User: A phenylalanine on a beta strand, with glutamates and asparagines nearby, marks this site on the small subunit of acetolactate synthase 2 from Gammaproteobacteria. The binder is a nanobody, numbered sequentially along its chain.

Target: MKHTLFIVAKQRPEVLERLLRVTRHRGFSIINMQVHLNDEGLIEVNMQVQSARAVTLLSNQLDKLIDVTCCEVLNNANSAHCANE

Starting nanobody: QVQLQESGGGLVQAGDSLRLSCAASGRTLNIKAMGWFRQAPGKEREFVAASWAYNSYADSVKGRFTISRNNAKNTVYLQMNSLKPEDTAVYYCVASSKYLFGTLKDESGYDYWGQGTQVTVSS

Structure prediction before any mutation:
Amino acid sequence: MKHTLFIVAKQRPEVLERLLRVTRHRGFSIINMQVHLNDEGLIEVNMQVQSARAVTLLSNQLDKLIDVTCCEVLNNANSAHCANE
Amino acid sequence: QVQLQESGGGLVQAGDSLRLSCAASGRTLNIKAMGWFRQAPGKEREFVAASWAYNSYADSVKGRFTISRNNAKNTVYLQMNSLKPEDTAVYYCVASSKYLFGTLKDESGYDYWGQGTQVTVSS
């Protein structure tokens, strides 16, 4: 089962390493990954993963990371977890 | 199929405040970023502010303008304080149904545009 995640995080030295470590630990394979430092000094990550496990096991863990401000599974039609208010 | 309706524009004096509103209707479930661009007479459209997972502002408005949104109402607001004559423009509400990777400031990322509301700031 393939899923695409969009992640926004604070720019910290270890944030990308931590994202990769959690993804591996939860049993997800990374198919592709793009990372961008945006105009506001945040890291944006677009990551495609594959696993037989439910993607919520990964997205919930990533959302708990101290430097992650949002984690959203794309193409979830009713999901707007990252929308700012 | 998303329709955007701006309101709150008008004529004010330099130093005054205005609050713009933009309500989205139609197929709004997948709206991601919402924001504002503006176009002064004889000038190209320029980014003003946008909101999604973070708020972004043009340098010329930072500290004076504040973007906010009410997601339950699918409405975005622009509070414009300390207005200057150079803020005179047509203000367009914008929305995107796709994720804008890397920046909210690129107008090509917005697939829905309102009709615009005129803001005029006299000296």

How does the nanobody sit?

Expert: Its W52 in CDR2 and Y99 and F101 in CDR3 surround that phenylalanine, the target's F6. All structures and outcomes here are computational, with effects on binding predicted by an interface score, not measured by experiment.

User: What does Y54L/N55W in CDR2 do?

Expert: It scores far below the start. Y54 lies against the target's N38, E40 and L42 and hydrogen-bonds to E44, while N55 bonds to the target's N84. Neither new side chain seems suited to those bonds, but with no reliable pose, the cause is uncertain.

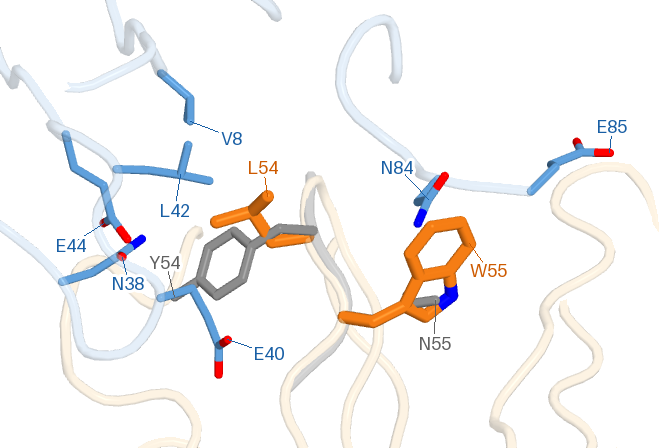
Y54L/N55W overlaid on the earlier pose near target N38, E44 and N84, with old side chains gray, new ones orange and target residues blue. Each close-up shows one of several predicted models, with close polar atoms joined by dashes; a bond that most other predictions lack is treated as absent in the text.

User: And A53V, in the same loop?

Expert: It is predicted to be deleterious. A53 only grazes the target's V8, C70, C82 and N84. The mutant cannot be placed confidently, so contacts offer no explanation.

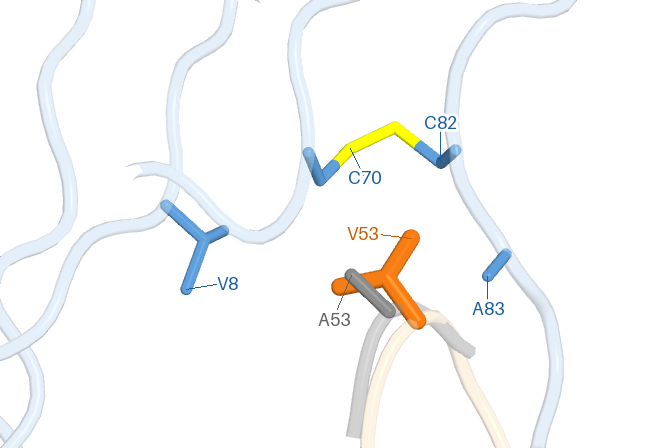
A53V beside target V8, C70 and C82.

User: What about K32Y in CDR1 with W52Y?

Expert: K32Y/W52Y is inferior by the score. Y32 trades a faint contact with the target's E72 for others around N75 to A80. Y52 keeps the target's F6 but loses C82. The binder's K62 gains a salt bridge to E40, while its framework N71 lets go of E85. Neither mutation can be blamed alone.

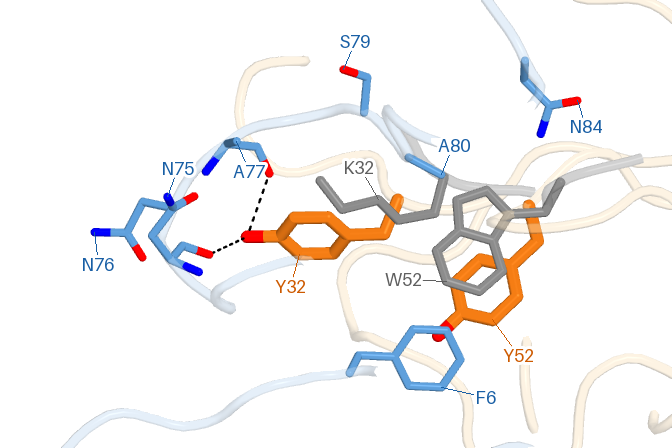
K32Y/W52Y near target F6, N75 and N84.

User: How does A53V/N55Q fare?

Expert: Predicted affinity decreases, and the pose is unreliable. Glutamine lengthens the side chain that bonds to the target's N84, but A53V alone already does poorly.

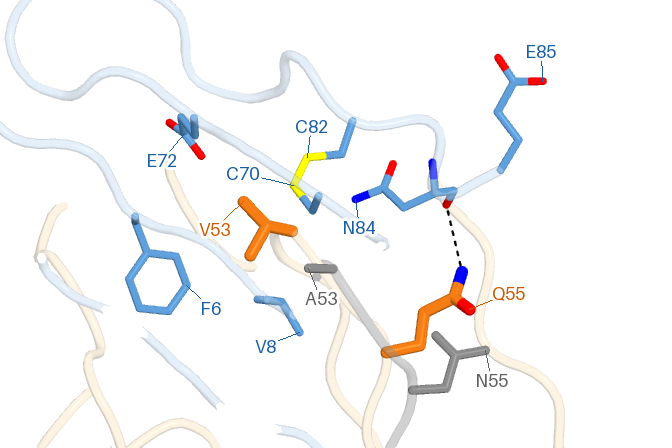
A53V/N55Q near target V8, C82 and N84.

User: N30D, in CDR1?

Expert: It is predicted to be neutral. Neither residue touches the target steadily, which may be why the charge matters little. The start remains the running best.

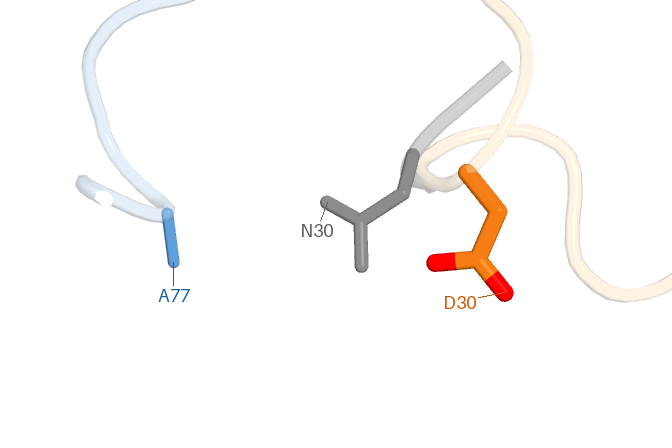
N30D near target A77.

User: What happens with Y54T?

Expert: That brings a large predicted loss, with no dependable pose. Threonine is probably too short to span the target's N38, E40, L42 and E44 as tyrosine does.

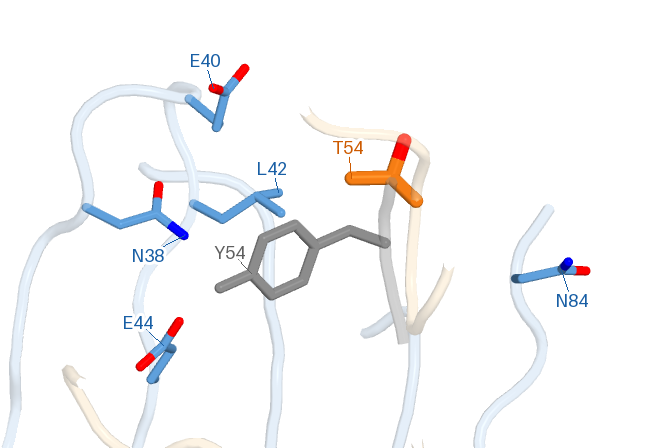
Y54T near target N38, E40, L42 and E44.

User: And W52Y with F101M?

Expert: W52Y/F101M scores above the start and becomes the running best. Y52 gives up packing on the target's F6 and C82 to pack and hydrogen-bond with E44, retaining the backbone bond to N84. Flexible M101 keeps most of the phenylalanine's contacts, exchanges the target's H36 for V45 and bonds to E44 through its backbone.

The binder's Y99 also gains bonds to the backbone of C82 and A83, although S56 and N71 lose theirs to the target's E40 and E85. The credit belongs to the pair.

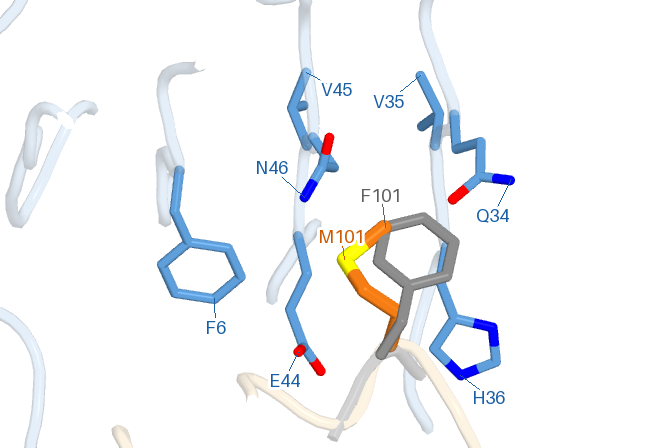
F101M among target F6, Q34, V35, E44 and V45.

User: On that background, what does A53F/M101L do?

Expert: It scores far below the running best and has no trustworthy pose. Phenylalanine may crowd the space by the target's V8 and C82, or branched leucine may fit the strands less well than methionine.

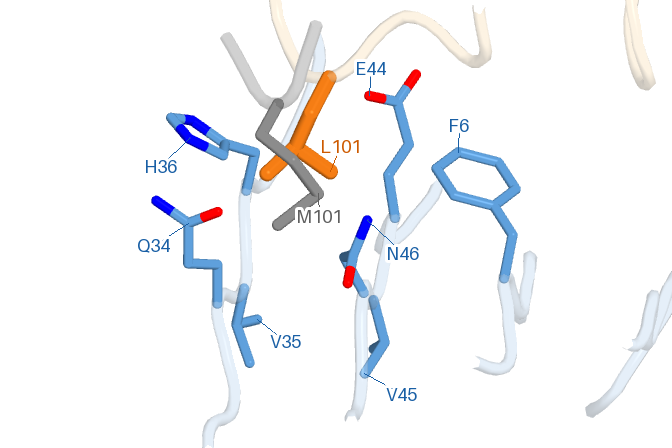
M101L near target F6, Q34 and E44.

User: How about Y54T on this background?

Expert: Predicted affinity decreases. T54 still bonds to the target's N38 and packs against E40, but loses L42 and the E44 bond. A hydroxyl without the ring's reach seems insufficient.

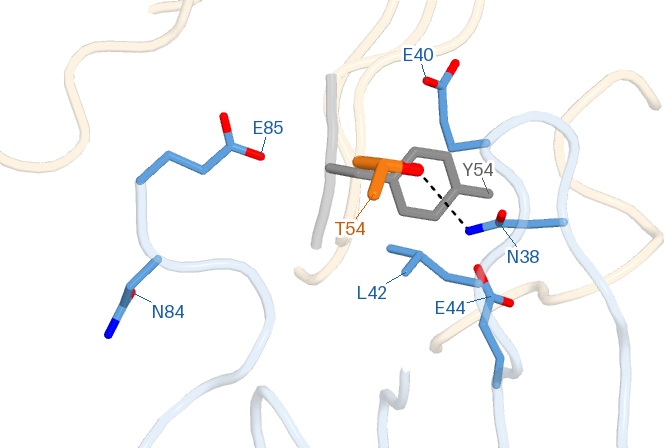
Y54T beside target N38, E40, L42 and E44.

User: What about N30L?

Expert: It is a predicted loss. In the running best, N30 hydrogen-bonds to the backbone of the target's S79. Leucine's side chain cannot do so and finds no lasting contact, which may explain the drop.

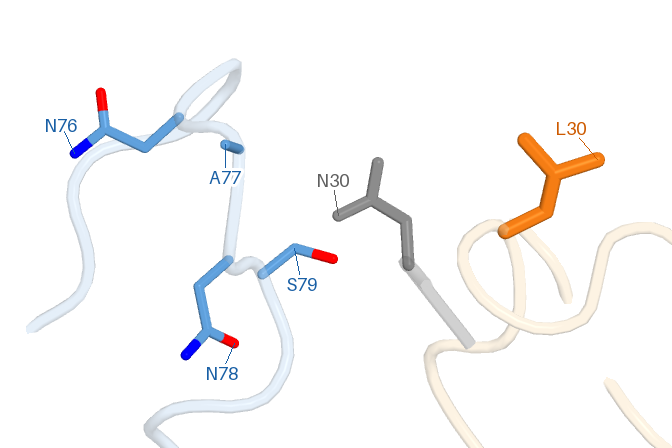
N30L near target N76 to S79.

User: And Y99R/L104Y, in CDR3?

Expert: The mutant is inferior by the score. R99 keeps the target's F6 and forms salt bridges with E72 and E85, but loses packing on L74 and C82 and the bonds to the target's backbone. Y104 brushes N38, E40 and E44, where leucine had no steady partner, and the pose shifts. Charge pairing may not replace the ring's fit, though neither mutation is isolated.

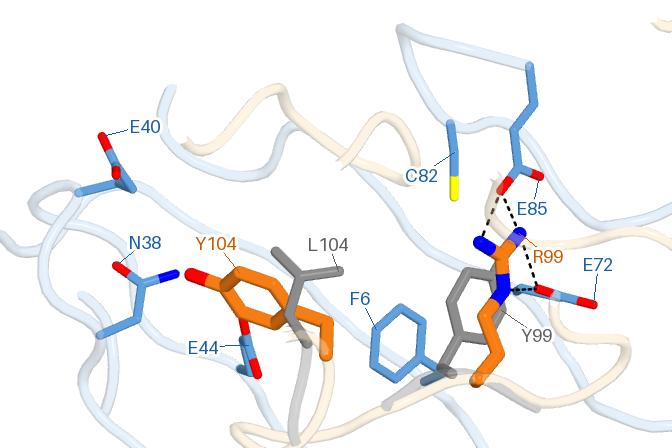
Y99R/L104Y near target F6, E40, E72 and E85.

User: What does N30L/Y52N give?

Expert: A large predicted loss. L30 again lacks the bond to the target's S79, and N52 only skims C82 and N84, losing tyrosine's hold on E44 and backbone bond to N84. Since N30L alone costs less, removing the ring probably adds to the damage.

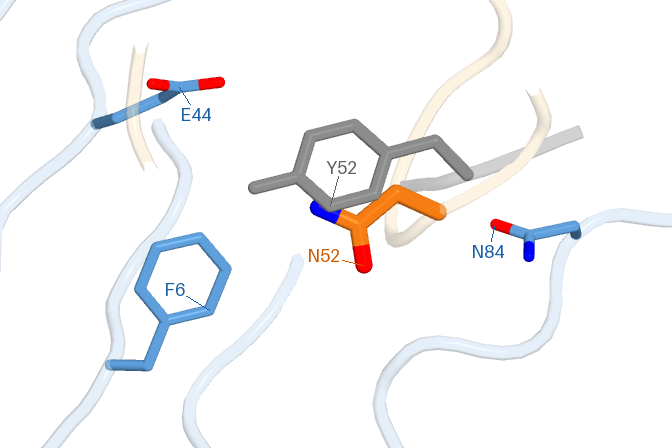
Y52N near target F6, E44 and N84.

User: Y54V?

Expert: It scores below the running best. Valine packs on the target's E40 and L42 but loses the bonds to N38 and E44. Like threonine, it seems to supply only part of what tyrosine offers.

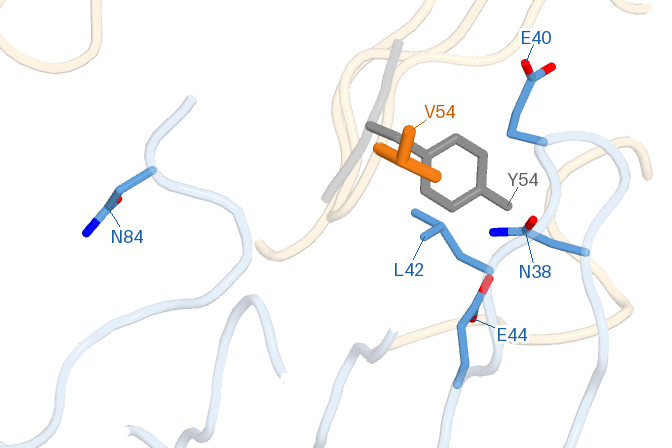
Y54V beside target N38, E40, L42 and E44.

User: And A53V with Y52 and M101 present?

Expert: It is predicted to be beneficial and becomes the running best. Where alanine makes only glancing contacts, valine packs against the target's F6, V8 and C82, apparently outweighing the binder's Y54 losing L42 and its E44 bond. The same mutation lowers the starting design's score, so W52Y/F101M may make room for it.

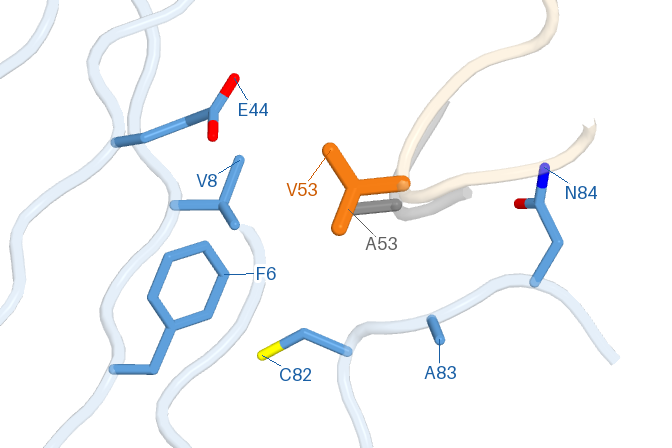
A53V among target F6, V8 and C82.

User: What of S51Q in CDR2 with M101R?

Expert: Predicted affinity decreases sharply, and the pose is uncertain. S51 lightly touches the target's N84, where glutamine adds bulk. Arginine brings charge to a position packed against the target's F6, V35 and V45. Either could be responsible.

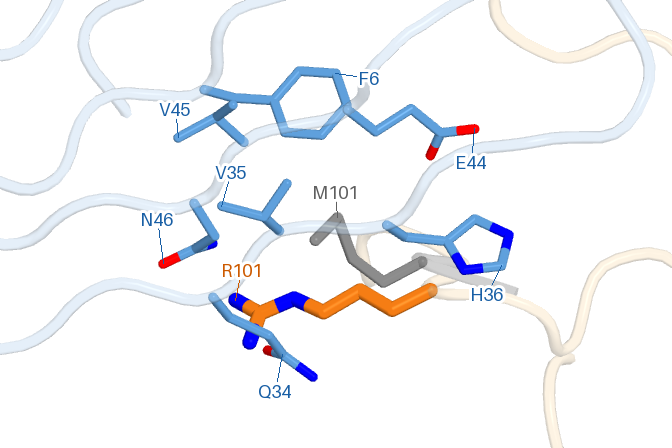
M101R overlaid on the earlier pose near target F6, V35 and E44.

User: How does V53D/Y54I do?

Expert: It is far inferior by the score, with no credible pose. Aspartate would put charge against the target's nonpolar F6, V8 and C82, and isoleucine removes the ring lying on N38 and E40. Both plausibly contribute.

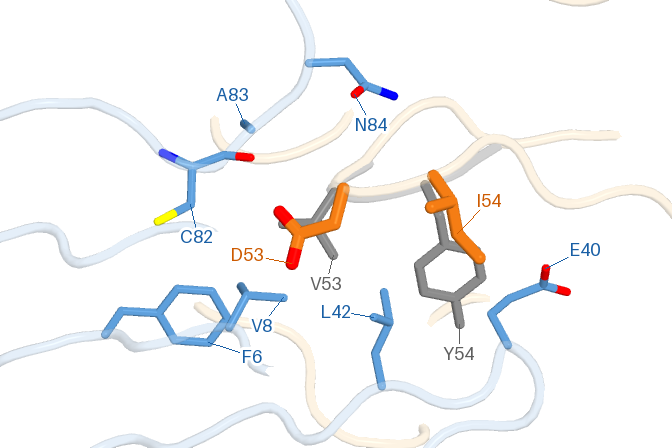
V53D/Y54I overlaid on the earlier pose near target F6, V8 and E40.

User: And S51T with G102L in CDR3?

Expert: The pair is predicted to be strongly deleterious and cannot be reliably placed. S51 and G102 just graze the target's N84 and H36, respectively. Larger, branched residues may clash or distort the loops, but the contacts cannot settle this.

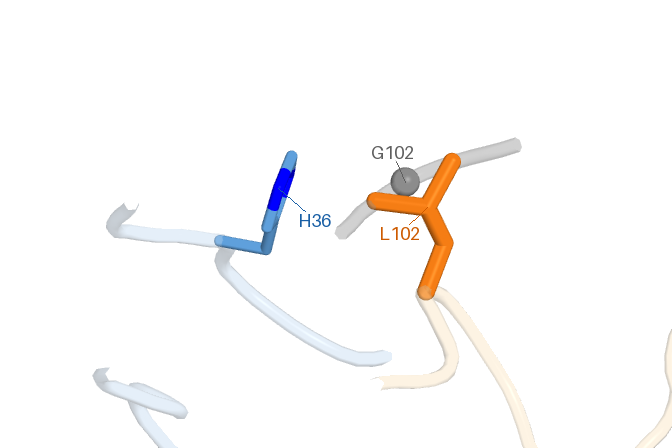
G102L beside target H36.

User: Which design is best overall?

Expert: W52Y/A53V/F101M scores far above the start, with a moderately confident predicted interface.

Final nanobody: QVQLQESGGGLVQAGDSLRLSCAASGRTLNIKAMGWFRQAPGKEREFVAASYVYNSYADSVKGRFTISRNNAKNTVYLQMNSLKPEDTAVYYCVASSKYLMGTLKDESGYDYWGQGTQVTVSS

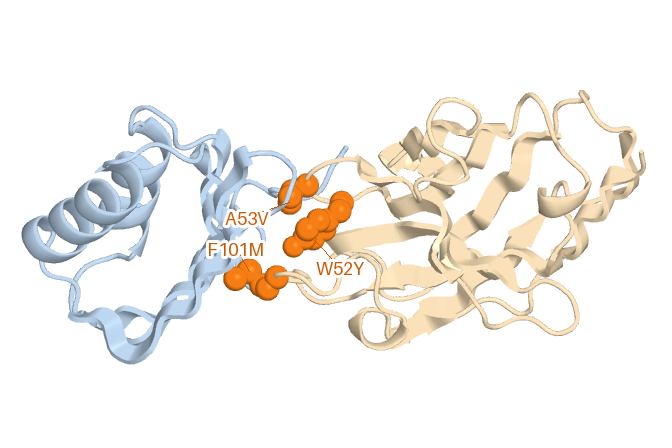
The final complex, with the target pale blue, the binder pale orange and side chains differing from the start as orange spheres.

User: What does this target want from a binder?

Expert: The predictions favor uncharged packing around the target's F6, bordered by hydrogen bonds. The binder's V53 supplies a compact hydrophobe against F6, V8 and C82, though it helps only alongside Y52 and M101. That methionine lies across the target's strands at Q34, V35 and E44 to N46.

Tyrosines suit binder positions 52, 54 and 99. Y52 bonds to the target's E44 and pairs backbones with N84, Y54 covers N38 and E40, and Y99 packs on F6 and L74 while bonding to E72 and the backbone of C82 and A83. At the rim, the binder's K32, N55 and N71 give polar partners to E72, N84 and E85.

The predictions argue against shrinking Y54 or putting leucine at 30. On the weaker evidence of paired mutations, they also disfavor a small residue at 52, charge at 53, 99 or 101, and extra bulk at 51 or 102.